# Designing a nanobody against Soj

The target was the bacterial sporulation initiation inhibitor protein Soj.

Target sequence: MAKIIAIVNQKGGVGKTTTAVNITAALALSGAKVLLCDFDPQANATSGLGVDKKIVTNSVYDMLINEALPEKCVTHTEYGDVIPSCSALAGATVELISLEKREYRLQKQLDYLRSAYDYILIDCPPSLELLTLNALCASDSILIPVQCEYYALEGLSDLMSTMRAVKRTLNPRLEIFGVLLTMFDGRTNFSNQVAQEVRRHFPGKTFKSVIPRNVRIAEAPSYGVPVFAYDRTSKGALAYMAVAEEILRK

Starting nanobody, numbered sequentially along the chain: QVQLVETGGGSVQAGDSLTLSCAASERISSFIVMGWYRQVPGKEREPVAALIPEFDFTNYADSVEGRFTISRDNAKNTMYLRMSSLKPEDTAVYYCAAKGRAPYGPPKDYWGQGTQVTVSS

Predicted complex (target, then binder):
């Protein structure tokens, strides 16, 4: 039965989608059966795994709103399987408001796929609203990418408040899978203070591996490939492989 | 409705210390972040110090680091700013601010009315 892990942070630019794409590919390269559910209307994870948005016939929107069969929404790629996103998902919050069990629609659909995969990853939108609530209700745990900068701990506190509310009222099984430090720059005193506080507050839950700032990570999306396929010897590729190894050991 | 009330402002000489208080109508733990801002007439309001209650994490503007200390008394629902080694440049109106928790929506911002601090040469 798959572990369902939501990749969540409401702060944009922290490496959320990059983490989703590259962890999916790294786990698949290690022999795991991995599905990435692209749950962001921008569909950057879809493009990042090389899926052409123009030819997608069944997306996460169709699965969520129109109850399309989950197995028909899966696209197979060289780097793992994907449920693609599309821009129509941006309107789904409004459509969900009036629906019965509106927080559980993604859970119902992804539960049908659990027996087919070792891991199901959800790339969440950068918001803490109804789409993200669907992802949190569908998930066993959350993976939190954190860039160590001024707003990081405030954003993390906000996310923890949402997680606790979801755990109390909607999904009692929800846990923290881990916290991943991204684009880390150990040269500044402030970045080190934030990293130290994250490690102290999440003992045993902060990934040992850190994702460095790396040009190859930034370049790979324009080619529609994960960083390992773009430049397998880059510091970025090696860092995501190390993160995947930590995930496999849990 | 959340209320924040600043006290402790006043006039002091350069080198003196002063402690500001911010009494909150709710528990400190109910906020995502609390902090102090200051504003000199004709300038934009600027951050001075911040406290993130969940992590007991504090952060300071470069201009005050080492001289100012933010702290709290949870029993009194009160946040403090201890200002030492005051300089004339610290003269401003000081505001207490907080963001409330909003688990299913954007956080709400709350501000106090401000308290004047004047530092003479």
């Amino acid at each position: 039965m798959a572990k369902i892990i939501a990749i969540v942070n409401q702060k944009g630019g922290v490496g959320k989608t990059t983490t989703a794409v590259n962890i999916t590919a790294a786990l698949a390269l290690s022999g795991a059966k991995v599905l990435l559910c692209d749950f962001d209307p921008q569909a950057n994870a879809t493009s990042g795994l090389g899926v052409d948005k123009k030819i997608v016939t069944n997306s996460v929107y169709d699965m969520l709103i129109n109850e399309a069969l989950p197995e028909k929404c899966v696209t197979h790629t060289e780097y793992g399987d994907v449920i693609p996103s599309c821009s129509a998902l941006a309107g789904a919050t409004v459509e969900l408001i009036s629906l019965e069990k509106r927080e559980y629609r993604l859970q119902k659909q992804l539960d049908y796929l659990r027996s087919a995969y070792d891991y199901i990853l959800i790339d969440c939108p950068p918001s803490l609203e109804l789409l993200t609530l669907n992802a949190l209700c569908a998930s066993d745990s959350i993976l939190i990418p954190v860039q160590c900068e001024y707003y990081a701990l405030e954003g993390l506190s906000d996310l923890m408040s949402t997680m606790r509310a979801v755990k109390r009222t909607l999904n009692p099984r929800l846990e923290i899978f881990g916290v991943l430090l991204t684009m880390f720059d150990g040269r500044t005193n402030f970045s080190n203070q934030v990293a130290q506080e994250v490690r102290r507050h999440f003992p045993g839950k902060t990934f040992k591996s850190v994702i460095p700032r790396n040009v190859r990570i930034a370049e790979a999306p324009s080619y529609g490939v994960p960083v390992f396929a773009y430049d397998r010897t880059s510091k970025g590729a090696l860092a995501y492989m190390a993160v995947a190894e930590e995930i496999l050991r849990k | 409705q959340v209320q924040l009330v600043e006290t402790g402002g006043g006039s002091v000489q350069a080198g003196d210390s002063l402690t500001l208080s911010c009494a909150a109508s709710e528990r400190i733990s109910s906020f995502i972040v609390m902090g102090w801002y200051r504003q000199v007439p004709g300038k934009e309001r600027e951050p001075v110090a911040a406290l993130i209650p969940e992590f007991d994490f504090t952060n300071y503007a470069d201009s005050v680091e080492g001289r100012f200390t933010i702290s709290r008394d949870n029993a009194k629902n009160t946040m403090y700013l201890r200002m030492s080694s005051l300089k004339p440049e610290d003269t401003a109106v000081y505001y207490c601010a907080a963001k409330g928790r909003a688990p299913y929506g954007p956080p709400k911002d709350y501000w106090g009315q401000g308290t004047q601090v004047t530092v003479s040469s």

Every structure and binding outcome here came from computational prediction, and none was measured experimentally.

## Mutant 1

We began in the nanobody's CDR3 with p.Pro103His, p.Gly105Phe and p.Pro107Tyr. Pro103 lay against Soj Ala165 and hydrogen-bonded through its backbone to Thr162, while Gly105 and Pro107 grazed Soj Leu128 and Asp158, respectively.

The mutant ranked far worse than the starting design, which remained our reference. No reliable binding pose emerged. Replacing two prolines and a glycine with bulky rings may have reshaped the loop.

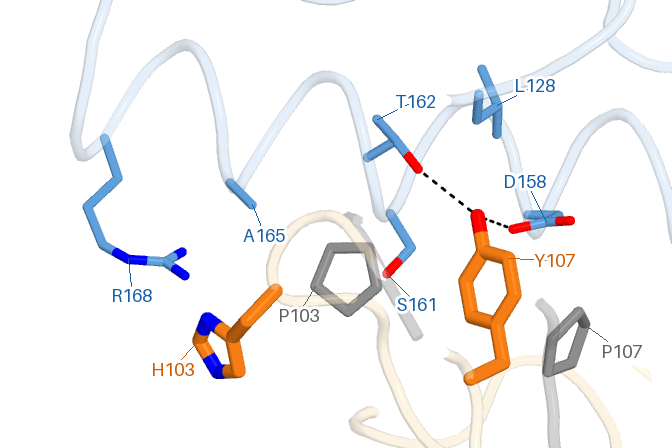
Changes p.Pro107Tyr and p.Pro103His near Soj Asp158, Thr162 and Ala165, with old side chains gray, new ones orange and target residues blue. Dashes in these pictures mark polar contacts in a single prediction; the description keeps to bonds found in a majority of the models.

## Mutant 2

Next came p.Val33Thr in CDR1 and p.Tyr104Phe in CDR3. Val33 rested on Soj Glu154. Tyr104 contacted Soj Leu133 and Ala165, hydrogen-bonding to Thr169 and the Ala165 backbone.

Predicted binding improved, making this the reference. Thr33 stayed on Glu154, while Phe104 gave up the hydrogen bonds and added Soj Val166 and Leu170. The nanobody's Glu54 lost its hydrogen bond to Soj Ser157. A nonpolar ring plausibly suited this greasy helical patch, though either change could have helped.

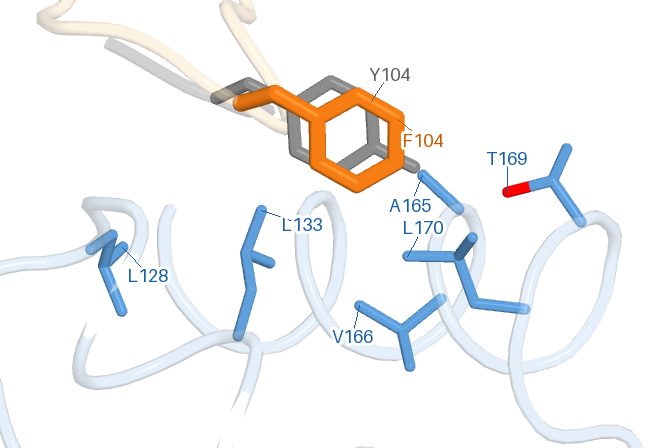
Change p.Tyr104Phe among Soj Leu133, Ala165, Val166, Thr169 and Leu170.

## Mutant 3

Here we combined p.Phe57Asp in CDR2 with p.Phe104Leu. Phe57 covered Soj Leu153, Gln193 and Glu197, and Phe104 filled the patch we just saw.

The pair was computed to be strongly unfavorable. Asp57 retained only Leu153, and Leu104 only Ala165 and Leu170. Both sites lost packing, and the new carboxylate may have been repelled by Glu197.

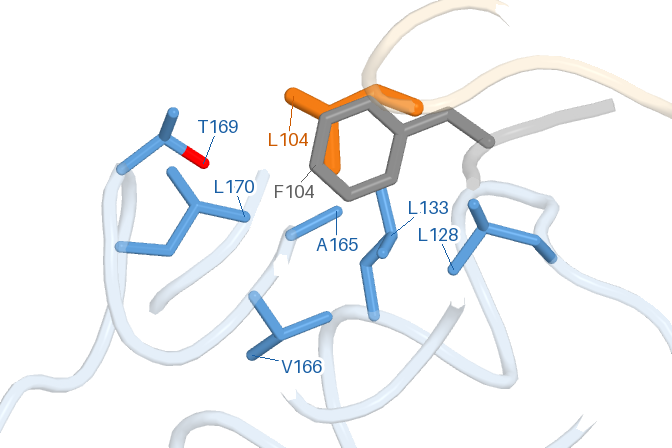
Change p.Phe104Leu beside Soj Leu133, Ala165, Val166 and Leu170.

## Mutant 4

Now consider p.Phe55Met with p.Pro107His. In CDR2, Phe55 nestled among Soj Leu153, Leu156, Ser157, His201 and Phe202. Pro107 had no lasting contact.

This mutant ranked far worse and could not be placed confidently on Soj. Flexible methionine may have been a poor substitute for a flat ring, although His107 could have contributed.

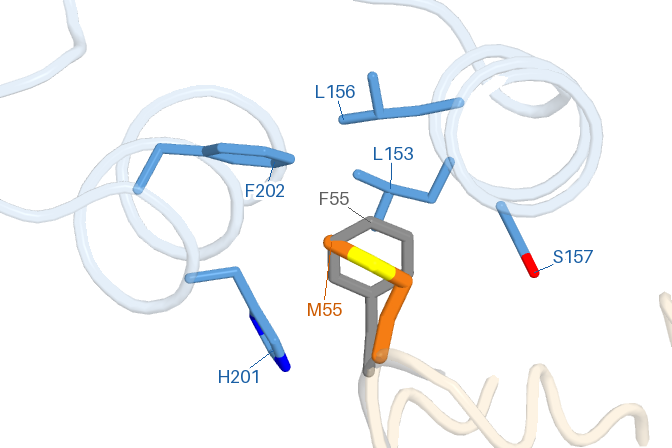
Change p.Phe55Met among Soj Leu153, Leu156, Ser157, His201 and Phe202.

## Mutant 5

We then tried p.Phe55Leu, p.Lys99Arg and p.Phe104Leu. Each phenylalanine occupied its hydrophobic site, and Lys99 in CDR3 formed a salt bridge with Soj Glu154.

Predicted binding was greatly reduced, with no dependable pose. Arginine preserved the charge, so the two missing rings were the likelier cause.

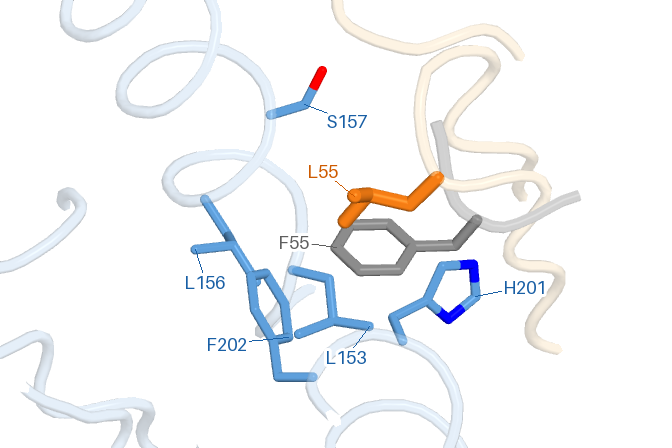
Change p.Phe55Leu beside Soj Leu153, Leu156, His201 and Phe202.

## Mutant 6

This mutant paired p.Phe55Leu with p.Phe104Met, replacing the rings that met Soj Leu156 and Phe202 at one site and Val166 and Leu170 at the other.

The changes were predicted to destabilize the complex severely, and its arrangement was uncertain. Both replacements were hydrophobic, which suggested that size and shape mattered too.

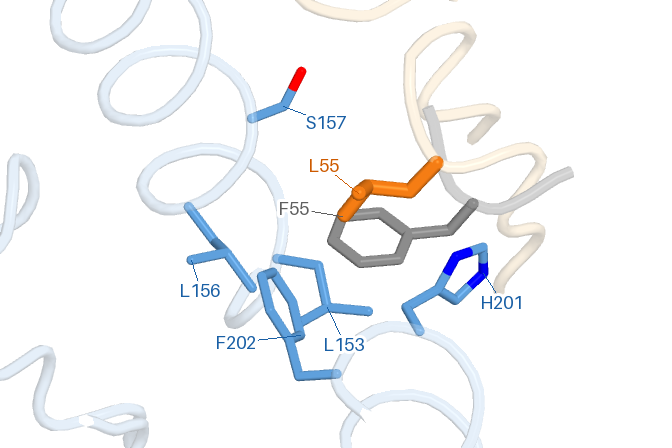
Change p.Phe55Leu at the site formed by Soj Leu153, Leu156, Ser157, His201 and Phe202.

## Mutant 7

Our next changes were p.Phe57Asn and p.Gly105Arg. Phe57 spanned Soj Leu153, Gln193 and Glu197, whereas Gly105 had no regular partner.

The mutant ranked worse. Asn57 reached only Leu153, and Arg105 found no partner either. The nanobody also lost the contacts of Glu54 with Soj His201 and the hydrogen bond from Asn59 to Soj Tyr150. A smaller residue at 57 may have loosened CDR2 as a whole.

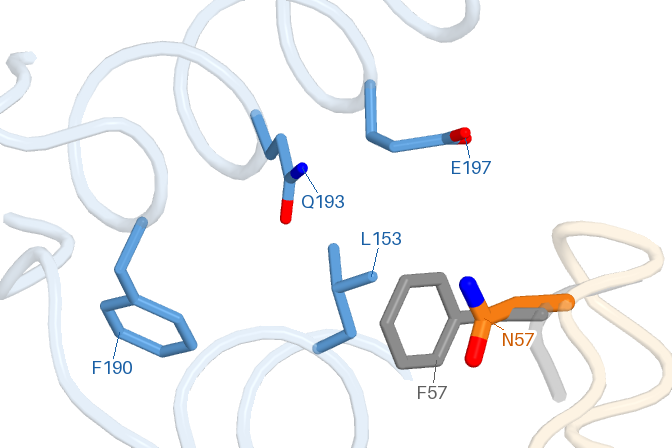
Change p.Phe57Asn near Soj Leu153, Phe190, Gln193 and Glu197.

## Mutant 8

What about p.Phe104Leu alone? Recall that the ring touched Soj Leu133, Ala165, Val166 and Leu170.

Predicted binding fell sharply. Leu104 left that patch and lay against Soj Glu129. This change was therefore damaging by itself, probably because leucine could not fill the site as an aromatic ring did.

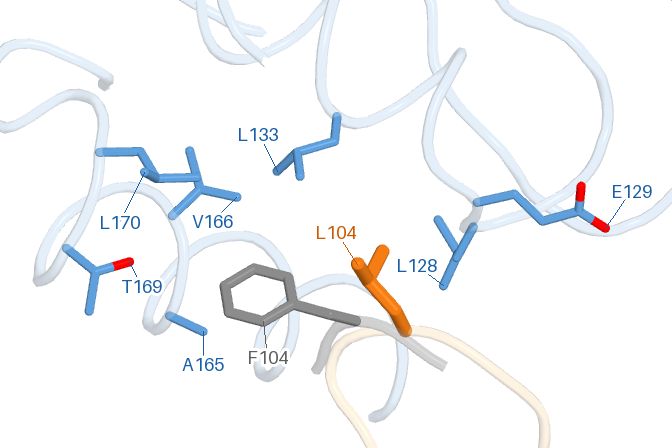
Change p.Phe104Leu with Soj Glu129, Leu133, Ala165, Val166 and Leu170.

## Mutant 9

We turned to p.Thr33Pro, p.Ile52Thr and p.Asp56Asn. Thr33 and CDR2's Ile52 both leaned on Soj Glu154, and Ile52 also met Leu153. Asp56 made no consistent contact.

Together they were computed to be highly unfavorable, yielding no trustworthy pose. Proline might have distorted the backbone, or threonine weakened the nonpolar packing, but we could not separate the effects.

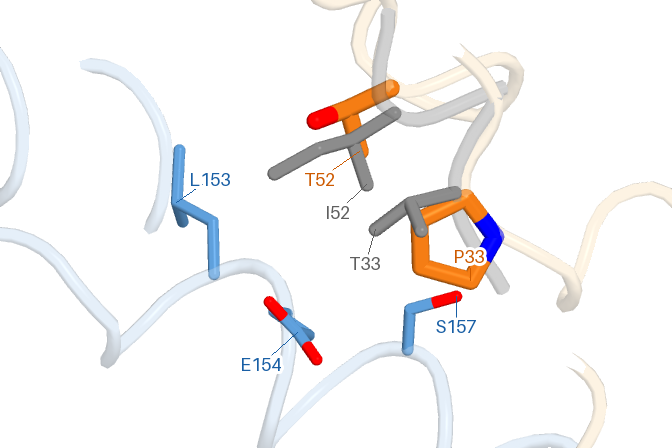
Changes p.Ile52Thr and p.Thr33Pro overlaid on the reference pose, near Soj Leu153, Glu154 and Ser157.

## Mutant 10

Then came p.Phe31Ile in CDR1 and p.Phe57Leu. Phe31 only brushed Soj Ser157, while Phe57 lay across Leu153, Gln193 and Glu197.

Predicted binding was reduced. Ile31 still brushed Ser157, and the nanobody's Ser30 gained a hydrogen bond to Soj Ser161, but Leu57 no longer reached Gln193. As with aspartate and asparagine, less coverage at 57 was a plausible cause.

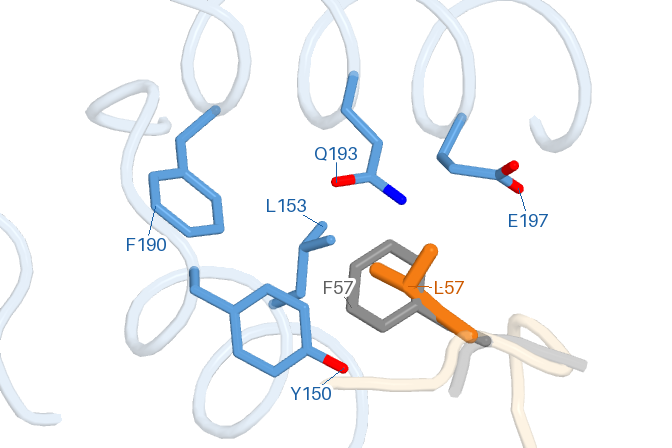
Change p.Phe57Leu near Soj Leu153, Phe190, Gln193 and Glu197.

## Mutant 11

Here we made one change, p.Pro107Leu, at a CDR3 position with no persistent hold on Soj.

It was predicted to stabilize the complex and became the reference. Leu107 made no lasting contact either, so the contacts did not explain the gain. Perhaps the loop settled more easily.

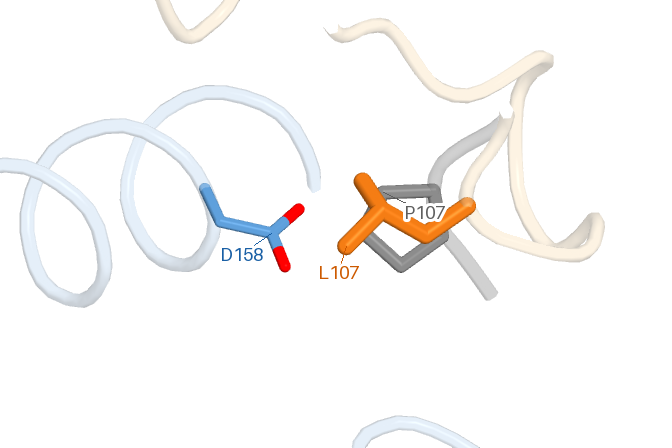
Change p.Pro107Leu near Soj Asp158.

## Mutant 12

We returned to CDR2 with p.Phe55Gln, replacing the ring surrounded by Soj Leu153, Leu156, Ser157, His201 and Phe202.

This mutant ranked far worse, and no convincing pose was found. Here position 55 was tested alone. A polar amide presumably could not replace the ring's broad nonpolar surface, which fitted the earlier losses with methionine and leucine.

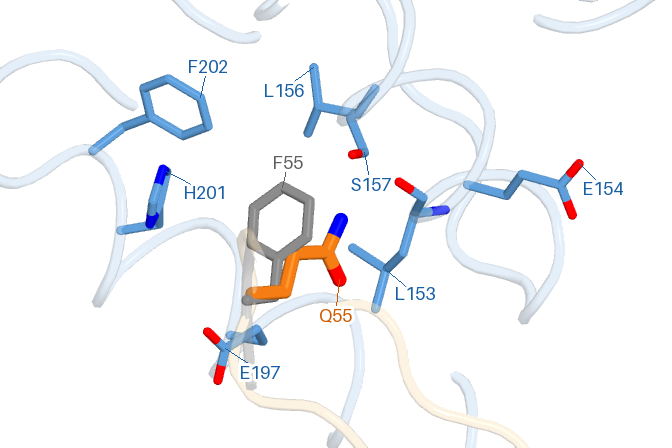
Change p.Phe55Gln overlaid on the reference pose, among Soj Leu153, Leu156, His201 and Phe202.

## Mutant 13

Next we combined p.Arg101Ser, p.Phe104Arg and p.Leu107Asp in CDR3. Arg101 formed a salt bridge with Soj Asp158, Phe104 sat in its nonpolar patch, and Leu107 had no steady partner.

The combination was predicted to be strongly destabilizing, leaving the pose unresolved. Removing a salt bridge and putting a charge at a hydrophobic site could each have been costly.

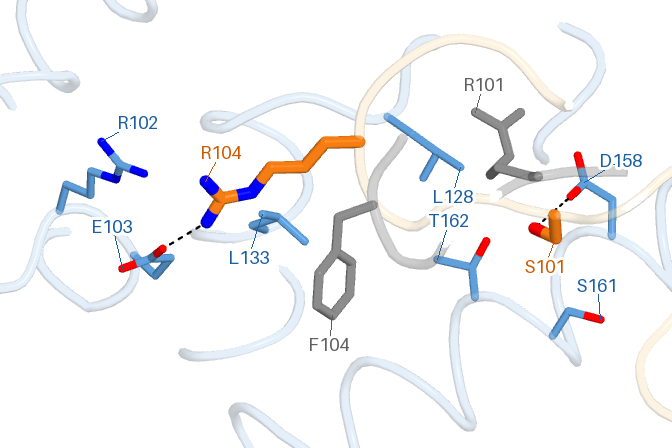
Changes p.Phe104Arg and p.Arg101Ser near Soj Leu128, Leu133, Asp158 and Thr162.

## Mutant 14

Now take p.Met34Ile in CDR1 with p.Pro103Ala. Met34 did not engage Soj, and Pro103 merely skimmed Soj Ala165 and Arg168.

Predicted binding was essentially unchanged, so we kept the reference. Ile34 remained uninvolved, and Ala103 skimmed Ala165. At Soj Glu154, the nanobody's Thr33 traded packing for a hydrogen bond, and Lys99 added packing. Both changed positions seemed peripheral.

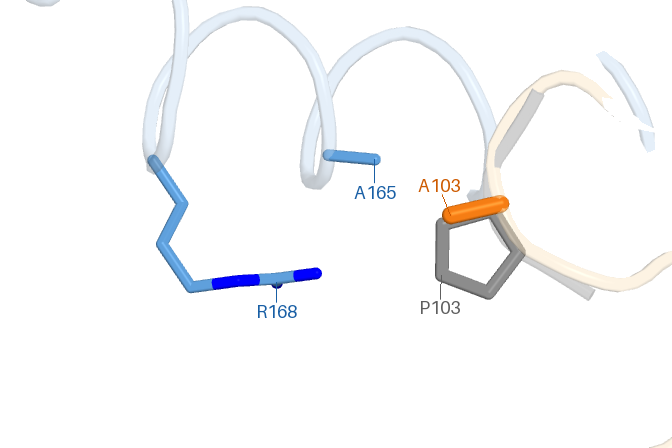
Change p.Pro103Ala beside Soj Ala165 and Arg168.

## Mutant 15

This mutant carried p.Ile52Val, p.Gly100Tyr and p.Lys108Arg. Ile52 pressed against Soj Leu153 and Glu154, while neither CDR3 residue made sustained contact.

It ranked better and became the reference. Val52 only grazed Soj Leu153, Glu154 and Ser157, and Tyr100 and Arg108 gained no steady partners. The nanobody's Ile32 now reached Ser157, and Lys99 exchanged its salt bridge with Glu154 for packing. The loops may have shifted subtly, but the contacts offered no clear explanation.

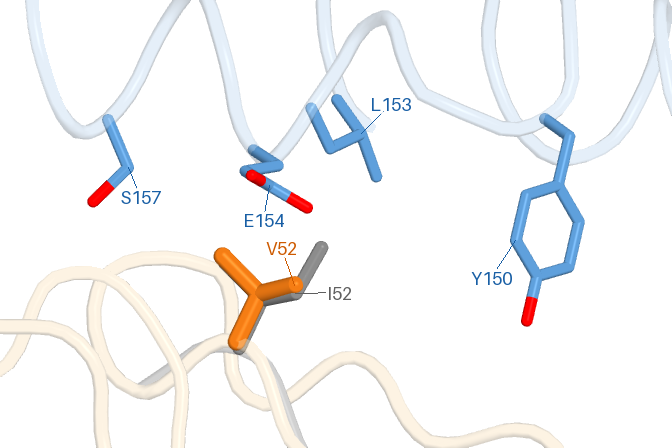
Change p.Ile52Val near Soj Tyr150, Leu153, Glu154 and Ser157.

## What Soj asked of a binder

Mutant 15 was the best design, ranking far better than the start with a confidently predicted interface. It carried p.Val33Thr, p.Ile52Val, p.Gly100Tyr, p.Tyr104Phe, p.Pro107Leu and p.Lys108Arg.

Final sequence: QVQLVETGGGSVQAGDSLTLSCAASERISSFITMGWYRQVPGKEREPVAALVPEFDFTNYADSVEGRFTISRDNAKNTMYLRMSSLKPEDTAVYYCAAKYRAPFGPLRDYWGQGTQVTVSS

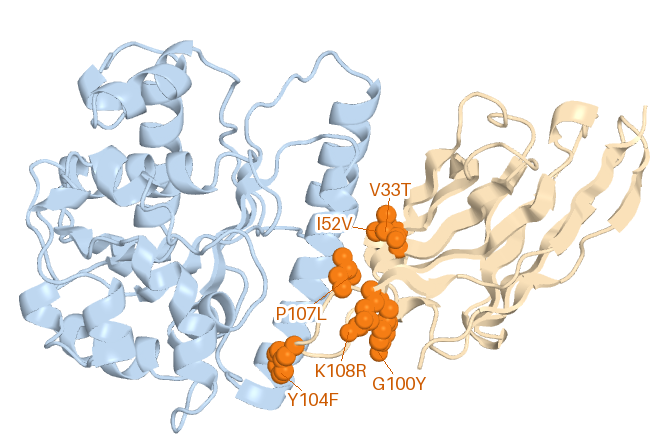
The final complex, with Soj pale blue, the nanobody pale orange and side chains differing from the start as orange spheres.

Above all, the predictions favored aromatic rings on this largely helical surface. The nanobody's Phe55 sat among Soj Leu153, Leu156, His201 and Phe202, and its Phe104 against Leu133, Ala165, Val166 and Leu170. Phe57, on Soj Leu153, Phe190 and Glu197, also appeared to matter, though it was never changed alone.

Around those rings, the favored design matched charges, pairing its Arg101 with Soj Asp158 and its Glu54 with Soj Arg164. Its Ile32, Thr33 and Lys99 packed around Soj Glu154, and Asn59 met Soj Tyr150.

The predictions argued against replacing the three rings with aliphatic, polar or charged side chains, and against adding several bulky rings to CDR3 at once. They favored keeping those anchors and making smaller adjustments around them, such as leucine at nanobody position 107.